# Designing a minibinder against an NlpC/P60 domain-containing protein

The target was an NlpC/P60 domain-containing protein from Alphaproteobacteria.

Target sequence: MNDIADTEWALAQRVVSEALEWVGTPYRHQASRKGVGCDCLGLMRGVWRDLYGAEPEDPGPYSADWTETTGEDRLLQAARRHCREVDIAGLAQGHLILLRWRPHLPAKHVGIMTAGCAFVHAYQGMEVTVSALVPQWRRRIAGVFAFPPLPAA

Starting binder sequence: QKFSISIILKKMKSGGYLLILILSNDDVSISKYLRGSREEALKILKSVDESKLNDDEKEQRRSIIEELESQ

Co-folded model of the target and the binder:
Amino acid sequence: MNDIADTEWALAQRVVSEALEWVGTPYRHQASRKGVGCDCLGLMRGVWRDLYGAEPEDPGPYSADWTETTGEDRLLQAARRHCREVDIAGLAQGHLILLRWRPHLPAKHVGIMTAGCAFVHAYQGMEVTVSALVPQWRRRIAGVFAFPPLPAA
Amino acid sequence: QKFSISIILKKMKSGGYLLILILSNDDVSISKYLRGSREEALKILKSVDESKLNDDEKEQRRSIIEELESQ
């Protein structure tokens, strides 16, 4: 119990710490450069690079609206490939959350949970910011995911 | 409508601090962040009108001030 709980806590703290380093990054479509520009996916990709040294997969050089033409929930599918899905009842700091703007649409927004039931995200028209997970945001959650273990030291 | 206040303090890798103030109620979340020195973060935290905070918020603010002053 101690080693597993300590590892999960350490992972959560590391995820939160890396995500908060991005606060204030200007919004820029398809970008992923800390302090320079990112969109919501770019934030997640950047934090992933900070944690693991690589990105989880290459989304392709031109895919801005990658779910647009098919209606396929590609963001959820990618999260399921690379992360452990967690029941929303187990939502905790350090979790990746995926959100949909409307119930019938694919998930298109990404956030990273911090302490205090809040999350870091990049929202068009704003810099990377932290928002409280108020009911309007909470009901948009399409999936909750734990980041994979950090590489061994 | 009454807002809850939440405060996040992070020591940045580049040095200095990130201070985030989050105001929220059931409908909305509004946040502001400040990047600055330990002294700048302290100045802002000490400028908060305590009469507008509940007991938990007062304790949160005090604890963060103590952390910064211990640096």

All structures and binding effects here are model predictions, so experiments might show something different.

## 1. Isoleucine 22 to valine, arginine 35 to lysine

Changing the binder's isoleucine 22 to valine and arginine 35 to lysine left predicted binding about the same, and the starting design remained the running best. On strand 2, valine lay against target Val130 and Ala132 as isoleucine had, despite having one carbon fewer. On strand 3, Arg35 had hydrogen-bonded to the target backbone at Glu21 and Val23. Lysine kept only the Val23 bond, which suggested that the other was dispensable.

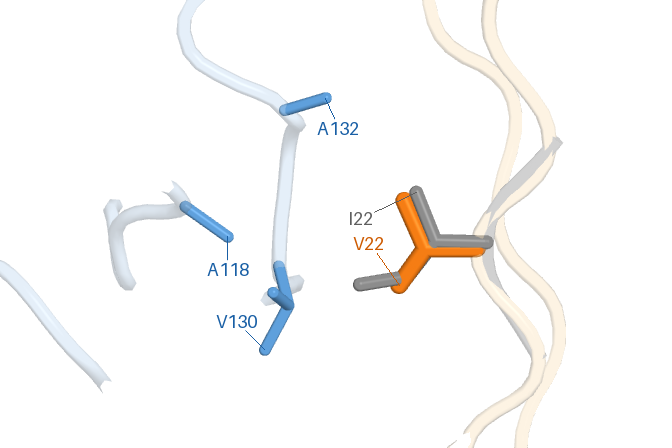
Isoleucine 22 to valine, with the old side chain in gray, the new one in orange, and target Ala118, Val130 and Ala132 in blue. Only one of the repeated predictions is pictured each time, with dashes for its possible hydrogen bonds; the text follows the consensus of the predictions, so the two can differ.

## 2. Lysine 10 to isoleucine, arginine 35 to lysine

Lysine 10 to isoleucine, with arginine 35 to lysine, gave a much poorer predicted binder. Lys10, on binder strand 1, had rested against target Ser17, Leu20 and Glu21, hydrogen-bonding to Ser17 and forming a salt bridge with Glu21. Isoleucine, which has no polar group, retained only the Leu20 contact. Because binder Lys35 behaved as it had in the first candidate, the lost polar interactions at position 10 were the likelier cause.

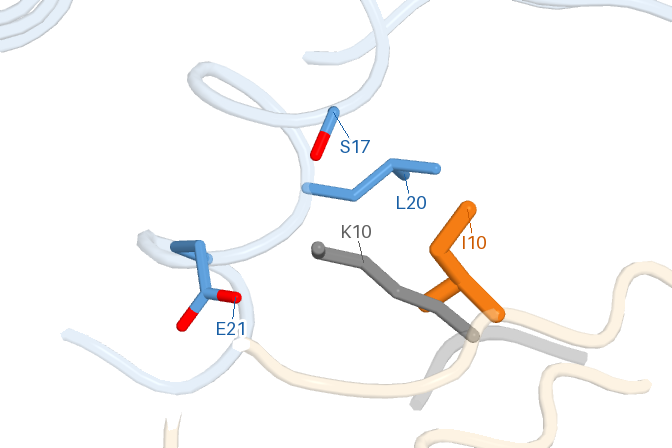
Lysine 10 to isoleucine, beside target Ser17, Leu20 and Glu21.

## 3. Lysine 11 to phenylalanine, leucine 18 to arginine

The calculation strongly disfavored lysine 11 to phenylalanine combined with leucine 18 to arginine. Binder Lys11 had only grazed target Glu21, whereas Leu18, on strand 2, had covered target Leu20 and Val23. Placing a charge against these nonpolar side chains was plausibly costly, but the candidate could not be positioned reliably on the target, so its new contacts were unknown.

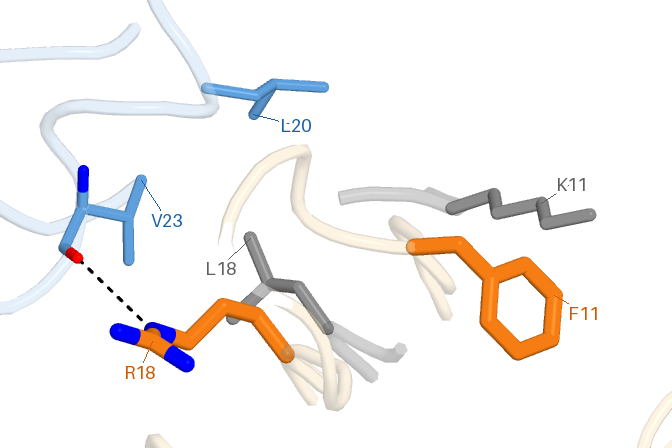
Leucine 18 to arginine and lysine 11 to phenylalanine, with target Leu20 and Val23.

## 4. Changes at positions 18, 20, 26 and 35

A candidate combining leucine 18 to isoleucine, isoleucine 20 to glutamate, aspartate 26 to isoleucine and arginine 35 to methionine was predicted to bind far more weakly. No dependable bound arrangement emerged. Binder Ile20 had sat against target Val130, an unsuitable partner for a carboxylate, and methionine could not supply the hydrogen bonds that Arg35 had donated to the target backbone. Either may have mattered, as may the other two changes.

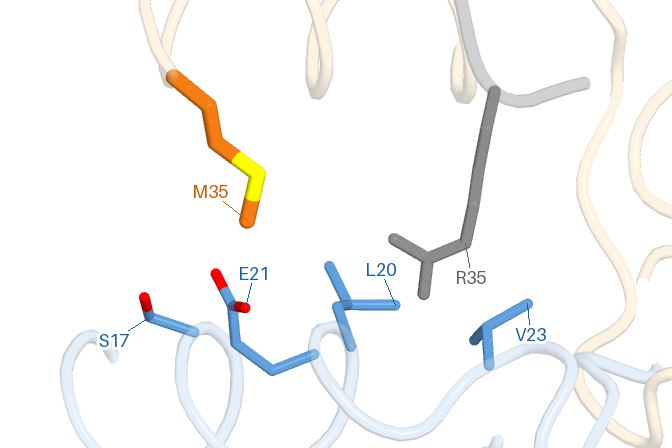
Arginine 35 to methionine, overlaid on the earlier design's pose, near target Ser17, Leu20, Glu21 and Val23.

## 5. Aspartate 26 to proline, valine 28 to leucine

Aspartate 26 to proline and valine 28 to leucine made little difference to predicted binding and were not kept. In a binder loop, Asp26 had skimmed target Val134, Pro135 and Gln136, and proline settled more closely against Pro135. Binder residue 28 remained at the fringe of target Val134. The added nonpolar contact brought no evident net benefit.

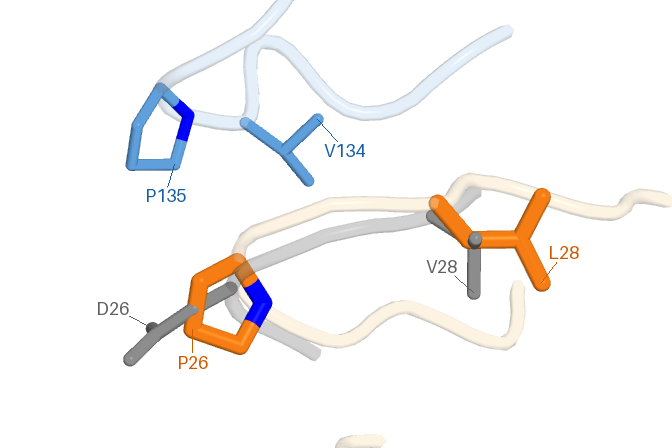
Aspartate 26 to proline and valine 28 to leucine, near target Val134 and Pro135.

## 6. Methionine 12 to phenylalanine, isoleucine 22 to methionine

Methionine 12 to phenylalanine, paired with isoleucine 22 to methionine, was heavily disfavored by the calculation. Binder Phe12 still touched target Glu21, and Met22 reached target Ala118 and Ser131 in addition to Val130 and Ala132. However, binder Lys13 lost its backbone hydrogen bond and close contact with target Glu21. One or both replacements may have disturbed the seating of the binder, gaining contact in one place at the expense of another.

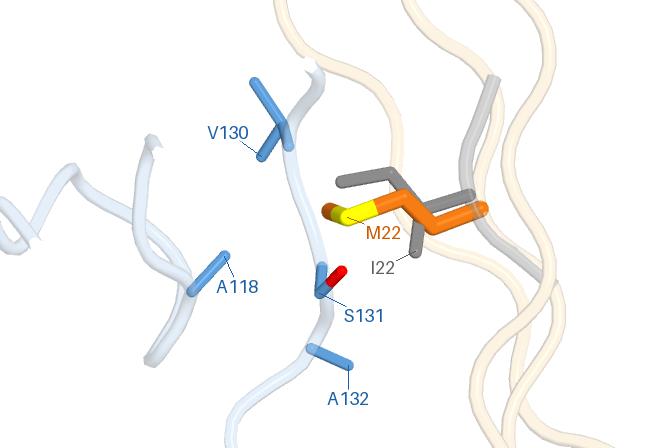
Isoleucine 22 to methionine, among target Ala118, Val130, Ser131 and Ala132.

## 7. Leucine 18 and arginine 35 to phenylalanine

Changing both leucine 18 and arginine 35 to phenylalanine produced a far poorer predicted binder. Its placement on the target was too uncertain to yield contacts. An aromatic ring may have been too bulky where leucine had met target Leu20 and Val23, and a ring at position 35 could not replace arginine's hydrogen bonds to the target backbone.

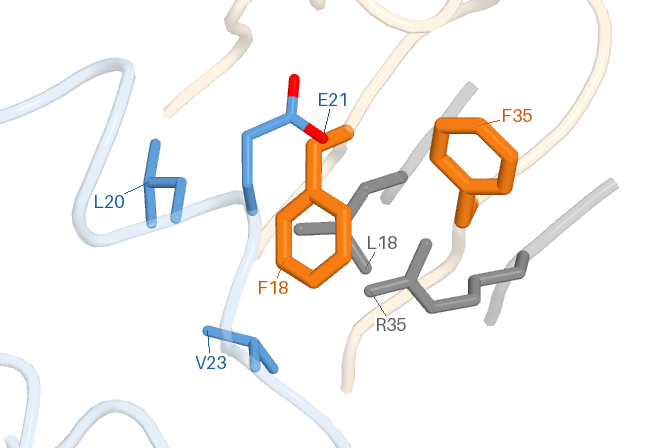
Leucine 18 and arginine 35 to phenylalanine, with target Leu20, Glu21 and Val23.

## 8. Aspartate 26 to glycine, isoleucine 44 to arginine

With aspartate 26 to glycine and isoleucine 44 to arginine, the candidate was predicted to bind more tightly and became the running best. Gly26 made only glancing contact, and position 44, in the binder's first helix, had no lasting target contact before or after. The gain appeared at binder Asp27, which now lay against target Gln136, hydrogen-bonded to its backbone and formed a salt bridge with target Arg139. Meanwhile, binder Leu18, Ser29 and Ser31 lost contacts with target Leu20, Ser131 and Thr129, respectively.

Glycine permits backbone angles that other residues resist, so it may have let the loop turn Asp27 toward the target. Its effect was not separated from that of Arg44, and both were carried forward.

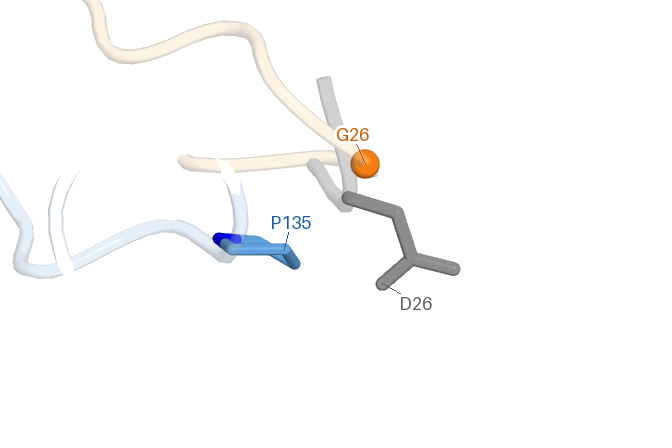
Aspartate 26 to glycine, beside target Pro135.

## 9. Isoleucine 20 to leucine, isoleucine 22 to phenylalanine

Isoleucine 20 to leucine and isoleucine 22 to phenylalanine gave a much poorer predicted binder than the new running best. Both residues still met target Val130. The leucine also reached target Leu20, while the phenylalanine exchanged target Ala132 for Ala118. Binder Asp27 lost its hydrogen bonds and packing with target Gln136. As in candidate 6, a longer side chain at position 22 accompanied losses elsewhere, hinting that space there was limited.

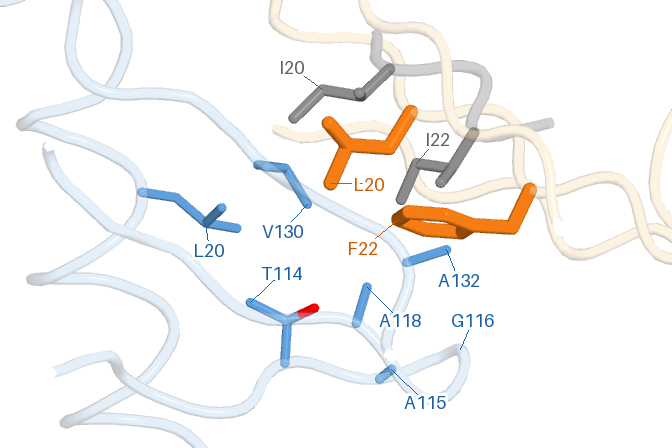
Isoleucine 22 to phenylalanine and isoleucine 20 to leucine, with target residues including Leu20, Ala118, Val130 and Ala132.

## 10. Leucine 18 to asparagine, aspartate 27 to glutamate

Predicted binding fell sharply with leucine 18 to asparagine and aspartate 27 to glutamate. The modelled complex was unreliable, leaving only the former contacts as a guide. Asparagine put a polar amide where leucine had touched target Val23. Glutamate preserved the negative charge, but its extra length may have spoiled the fit with target Gln136 and Arg139.

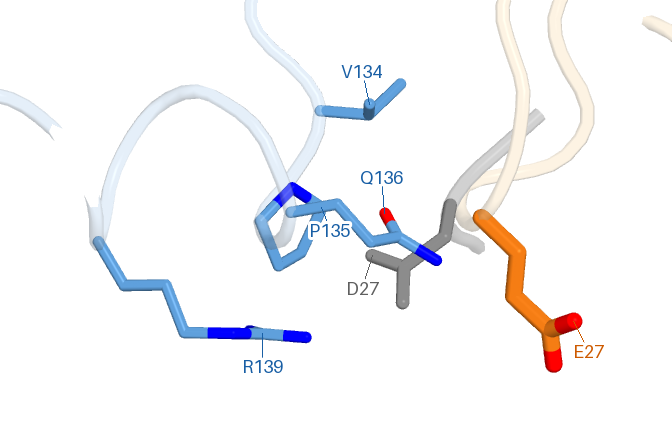
Aspartate 27 to glutamate, near target Val134, Pro135, Gln136 and Arg139.

## 11. Isoleucine 22 to valine, tyrosine 33 to histidine

The calculation neither favored nor disfavored isoleucine 22 to valine with tyrosine 33 to histidine, so the running best stood. Valine again preserved contact with target Val130 and Ala132. On strand 3, His33 stayed against target Val23 but lacked tyrosine's hydrogen bonds to target Thr129 and the Val130 backbone. In possible compensation, binder Ser31 regained its bond to Thr129, and binder Leu18 returned to target Leu20.

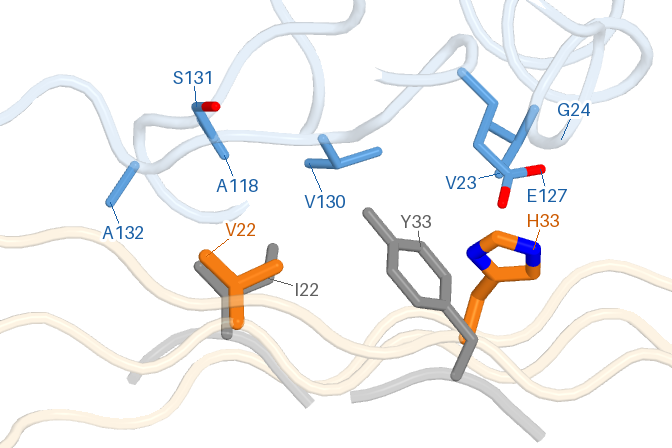
Isoleucine 22 to valine and tyrosine 33 to histidine, with target residues including Val23, Glu127, Val130 and Ala132.

## 12. Changes at positions 6, 10, 20 and 35

Serine 6 to aspartate, lysine 10 to serine, isoleucine 20 to tyrosine and arginine 35 to histidine were together strongly disfavored by the calculation. The original residues had all engaged the target, at sites including Gly116, Glu21, Val130 and Val23, respectively. Serine could not reproduce the salt bridge of binder Lys10, and tyrosine may have crowded target Val130. Without a trustworthy structure, the cause remained open.

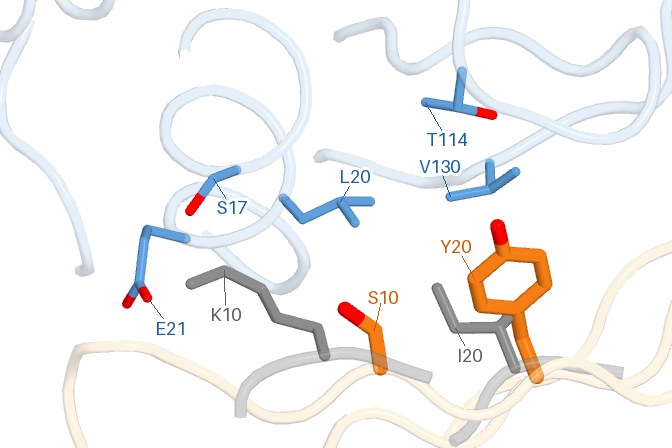
Lysine 10 to serine and isoleucine 20 to tyrosine, with target Ser17, Leu20, Glu21, Thr114 and Val130.

## 13. Isoleucine 22 to glutamine, aspartate 27 to asparagine

The candidate carrying isoleucine 22 to glutamine and aspartate 27 to asparagine was predicted to bind much more weakly. It had no well-defined position on the target. Glutamine introduced a polar group where isoleucine had met target Val130 and Ala132, while asparagine removed the charge that had paired with target Arg139. Either mismatch could have accounted for the result.

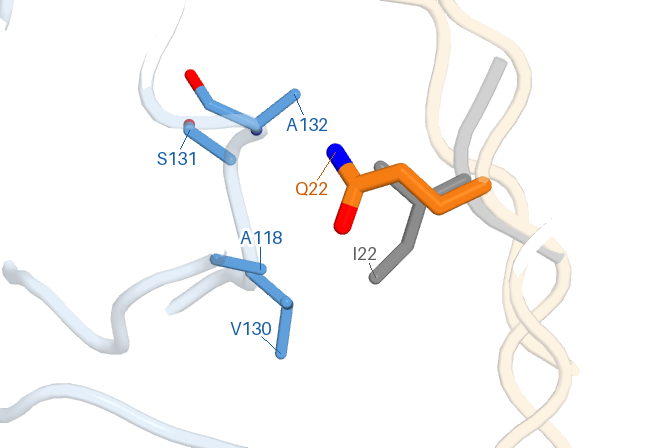
Isoleucine 22 to glutamine, beside target Ala118, Val130, Ser131 and Ala132.

## 14. Changes at positions 6, 10, 22 and 43

Serine 6 to leucine, lysine 10 to histidine, isoleucine 22 to valine and lysine 43 to alanine yielded a better predicted binder, and all four entered the running best. Binder Leu6 leaned on target Gly116, where serine had hydrogen-bonded to the backbone. His10 stayed against target Ser17, Leu20 and Glu21, giving up the Ser17 hydrogen bond and replacing the Glu21 salt bridge with a hydrogen bond. A salt bridge thus seemed unnecessary if the side chain still covered this patch and offered Glu21 a polar partner.

Binder Val22 added contact with target Ser131, and position 43 had no persistent target contact in either form. Binder Leu18 and Ser31 recovered target Leu20 and Thr129, while Tyr33 moved its hydrogen bonding from target Thr129 and Val130 to Glu127. No single change could be credited.

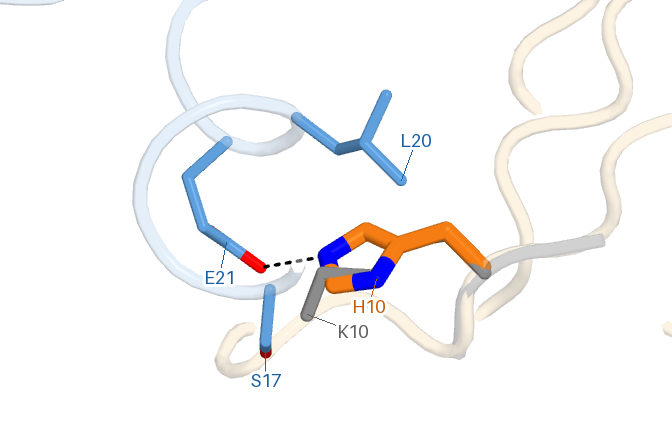
Lysine 10 to histidine, beside target Ser17, Leu20 and Glu21.

## 15. Lysine 11 to alanine, serine 29 to glycine

Lysine 11 to alanine with serine 29 to glycine was disfavored by the calculation. Binder position 11 remained marginal to target Glu21. Ser29, on strand 3, had touched target Ala132 and hydrogen-bonded to its backbone, whereas glycine merely brushed target Val134. Binder Val22 also lost target Ser131, and Asp27 lost its packing and a hydrogen bond with target Gln136. The serine therefore probably helped hold this end of the interface together.

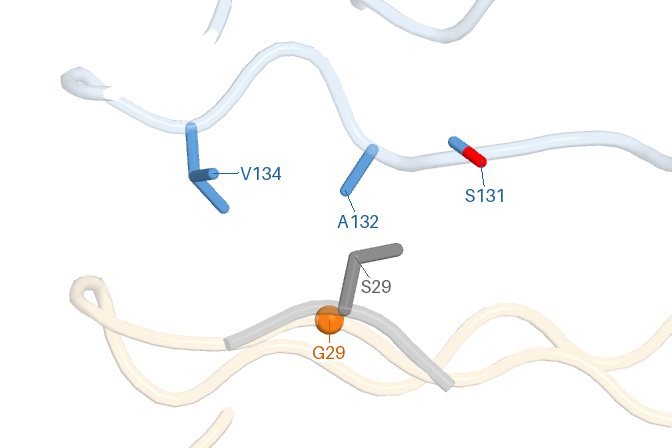
Serine 29 to glycine, near target Ser131, Ala132 and Val134.

## 16. Changes at positions 1, 20, 28 and 54

Glutamine 1 to asparagine, isoleucine 20 to valine, valine 28 to tyrosine and asparagine 54 to serine left predicted binding essentially unchanged, and none was retained. Binder Val20 kept contact with target Val130 but no longer reached target Val23. Tyr28, like valine before it, scarcely met target Val134, and binder loop positions 1 and 54 stayed out of steady contact.

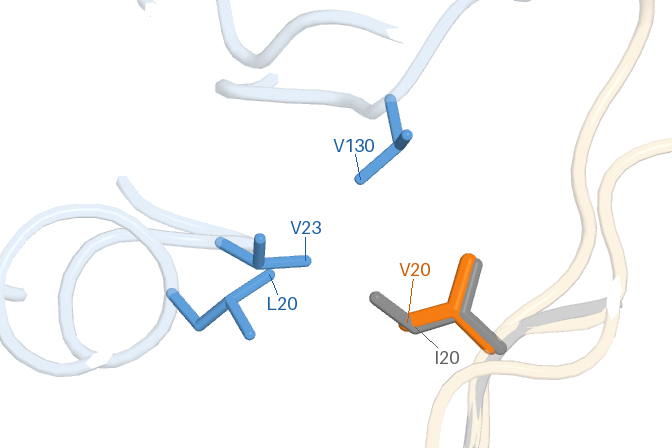
Isoleucine 20 to valine, with target Leu20, Val23 and Val130.

## The final design and what the predictions favored

Candidate 14 was the best overall and a better predicted binder than the start. It carried serine 6 to leucine, lysine 10 to histidine, isoleucine 22 to valine, aspartate 26 to glycine, lysine 43 to alanine and isoleucine 44 to arginine.

Final binder sequence: QKFSILIILHKMKSGGYLLILVLSNGDVSISKYLRGSREEALARLKSVDESKLNDDEKEQRRSIIEELESQ

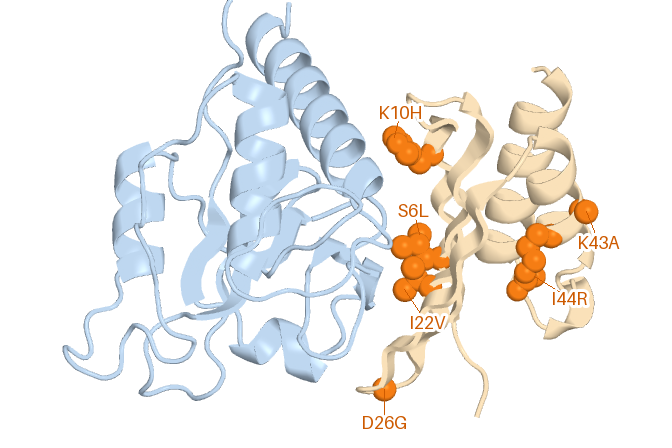
The final complex, with the target in pale blue, the binder in pale orange, and side chains that differ from the start as orange spheres.

The predictions favored a row of modest aliphatic side chains on binder strand 2, facing target Leu20, Val23, Val130 and Ala132: leucine at 18, and isoleucine or valine at 20 and 22. Candidates with charged, polar or aromatic residues in this row all fared much worse, as did those with Ile18, Leu20 or Met22 in the binder, although each carried other changes too.

Around this row, they favored well-placed polar groups. Binder position 10 suited histidine or lysine, able to bond with target Glu21, which binder Met12 and Lys13 also touched. Position 35 suited arginine or lysine as a donor to the target backbone at Val23. Binder Ser29, Ser31 and Tyr33 supplied further hydrogen bonds, with histidine tolerated at 33. In the loop, Asp27 preceded by glycine engaged target Gln136 and Arg139. Peripheral binder position 28 accepted larger residues, and position 6 accommodated leucine against target Gly116. The predictions argued against stripping the polar side chains from positions 10 and 29, altering the length or charge of Asp27, or adding central bulk at the cost of the surrounding hydrogen bonds.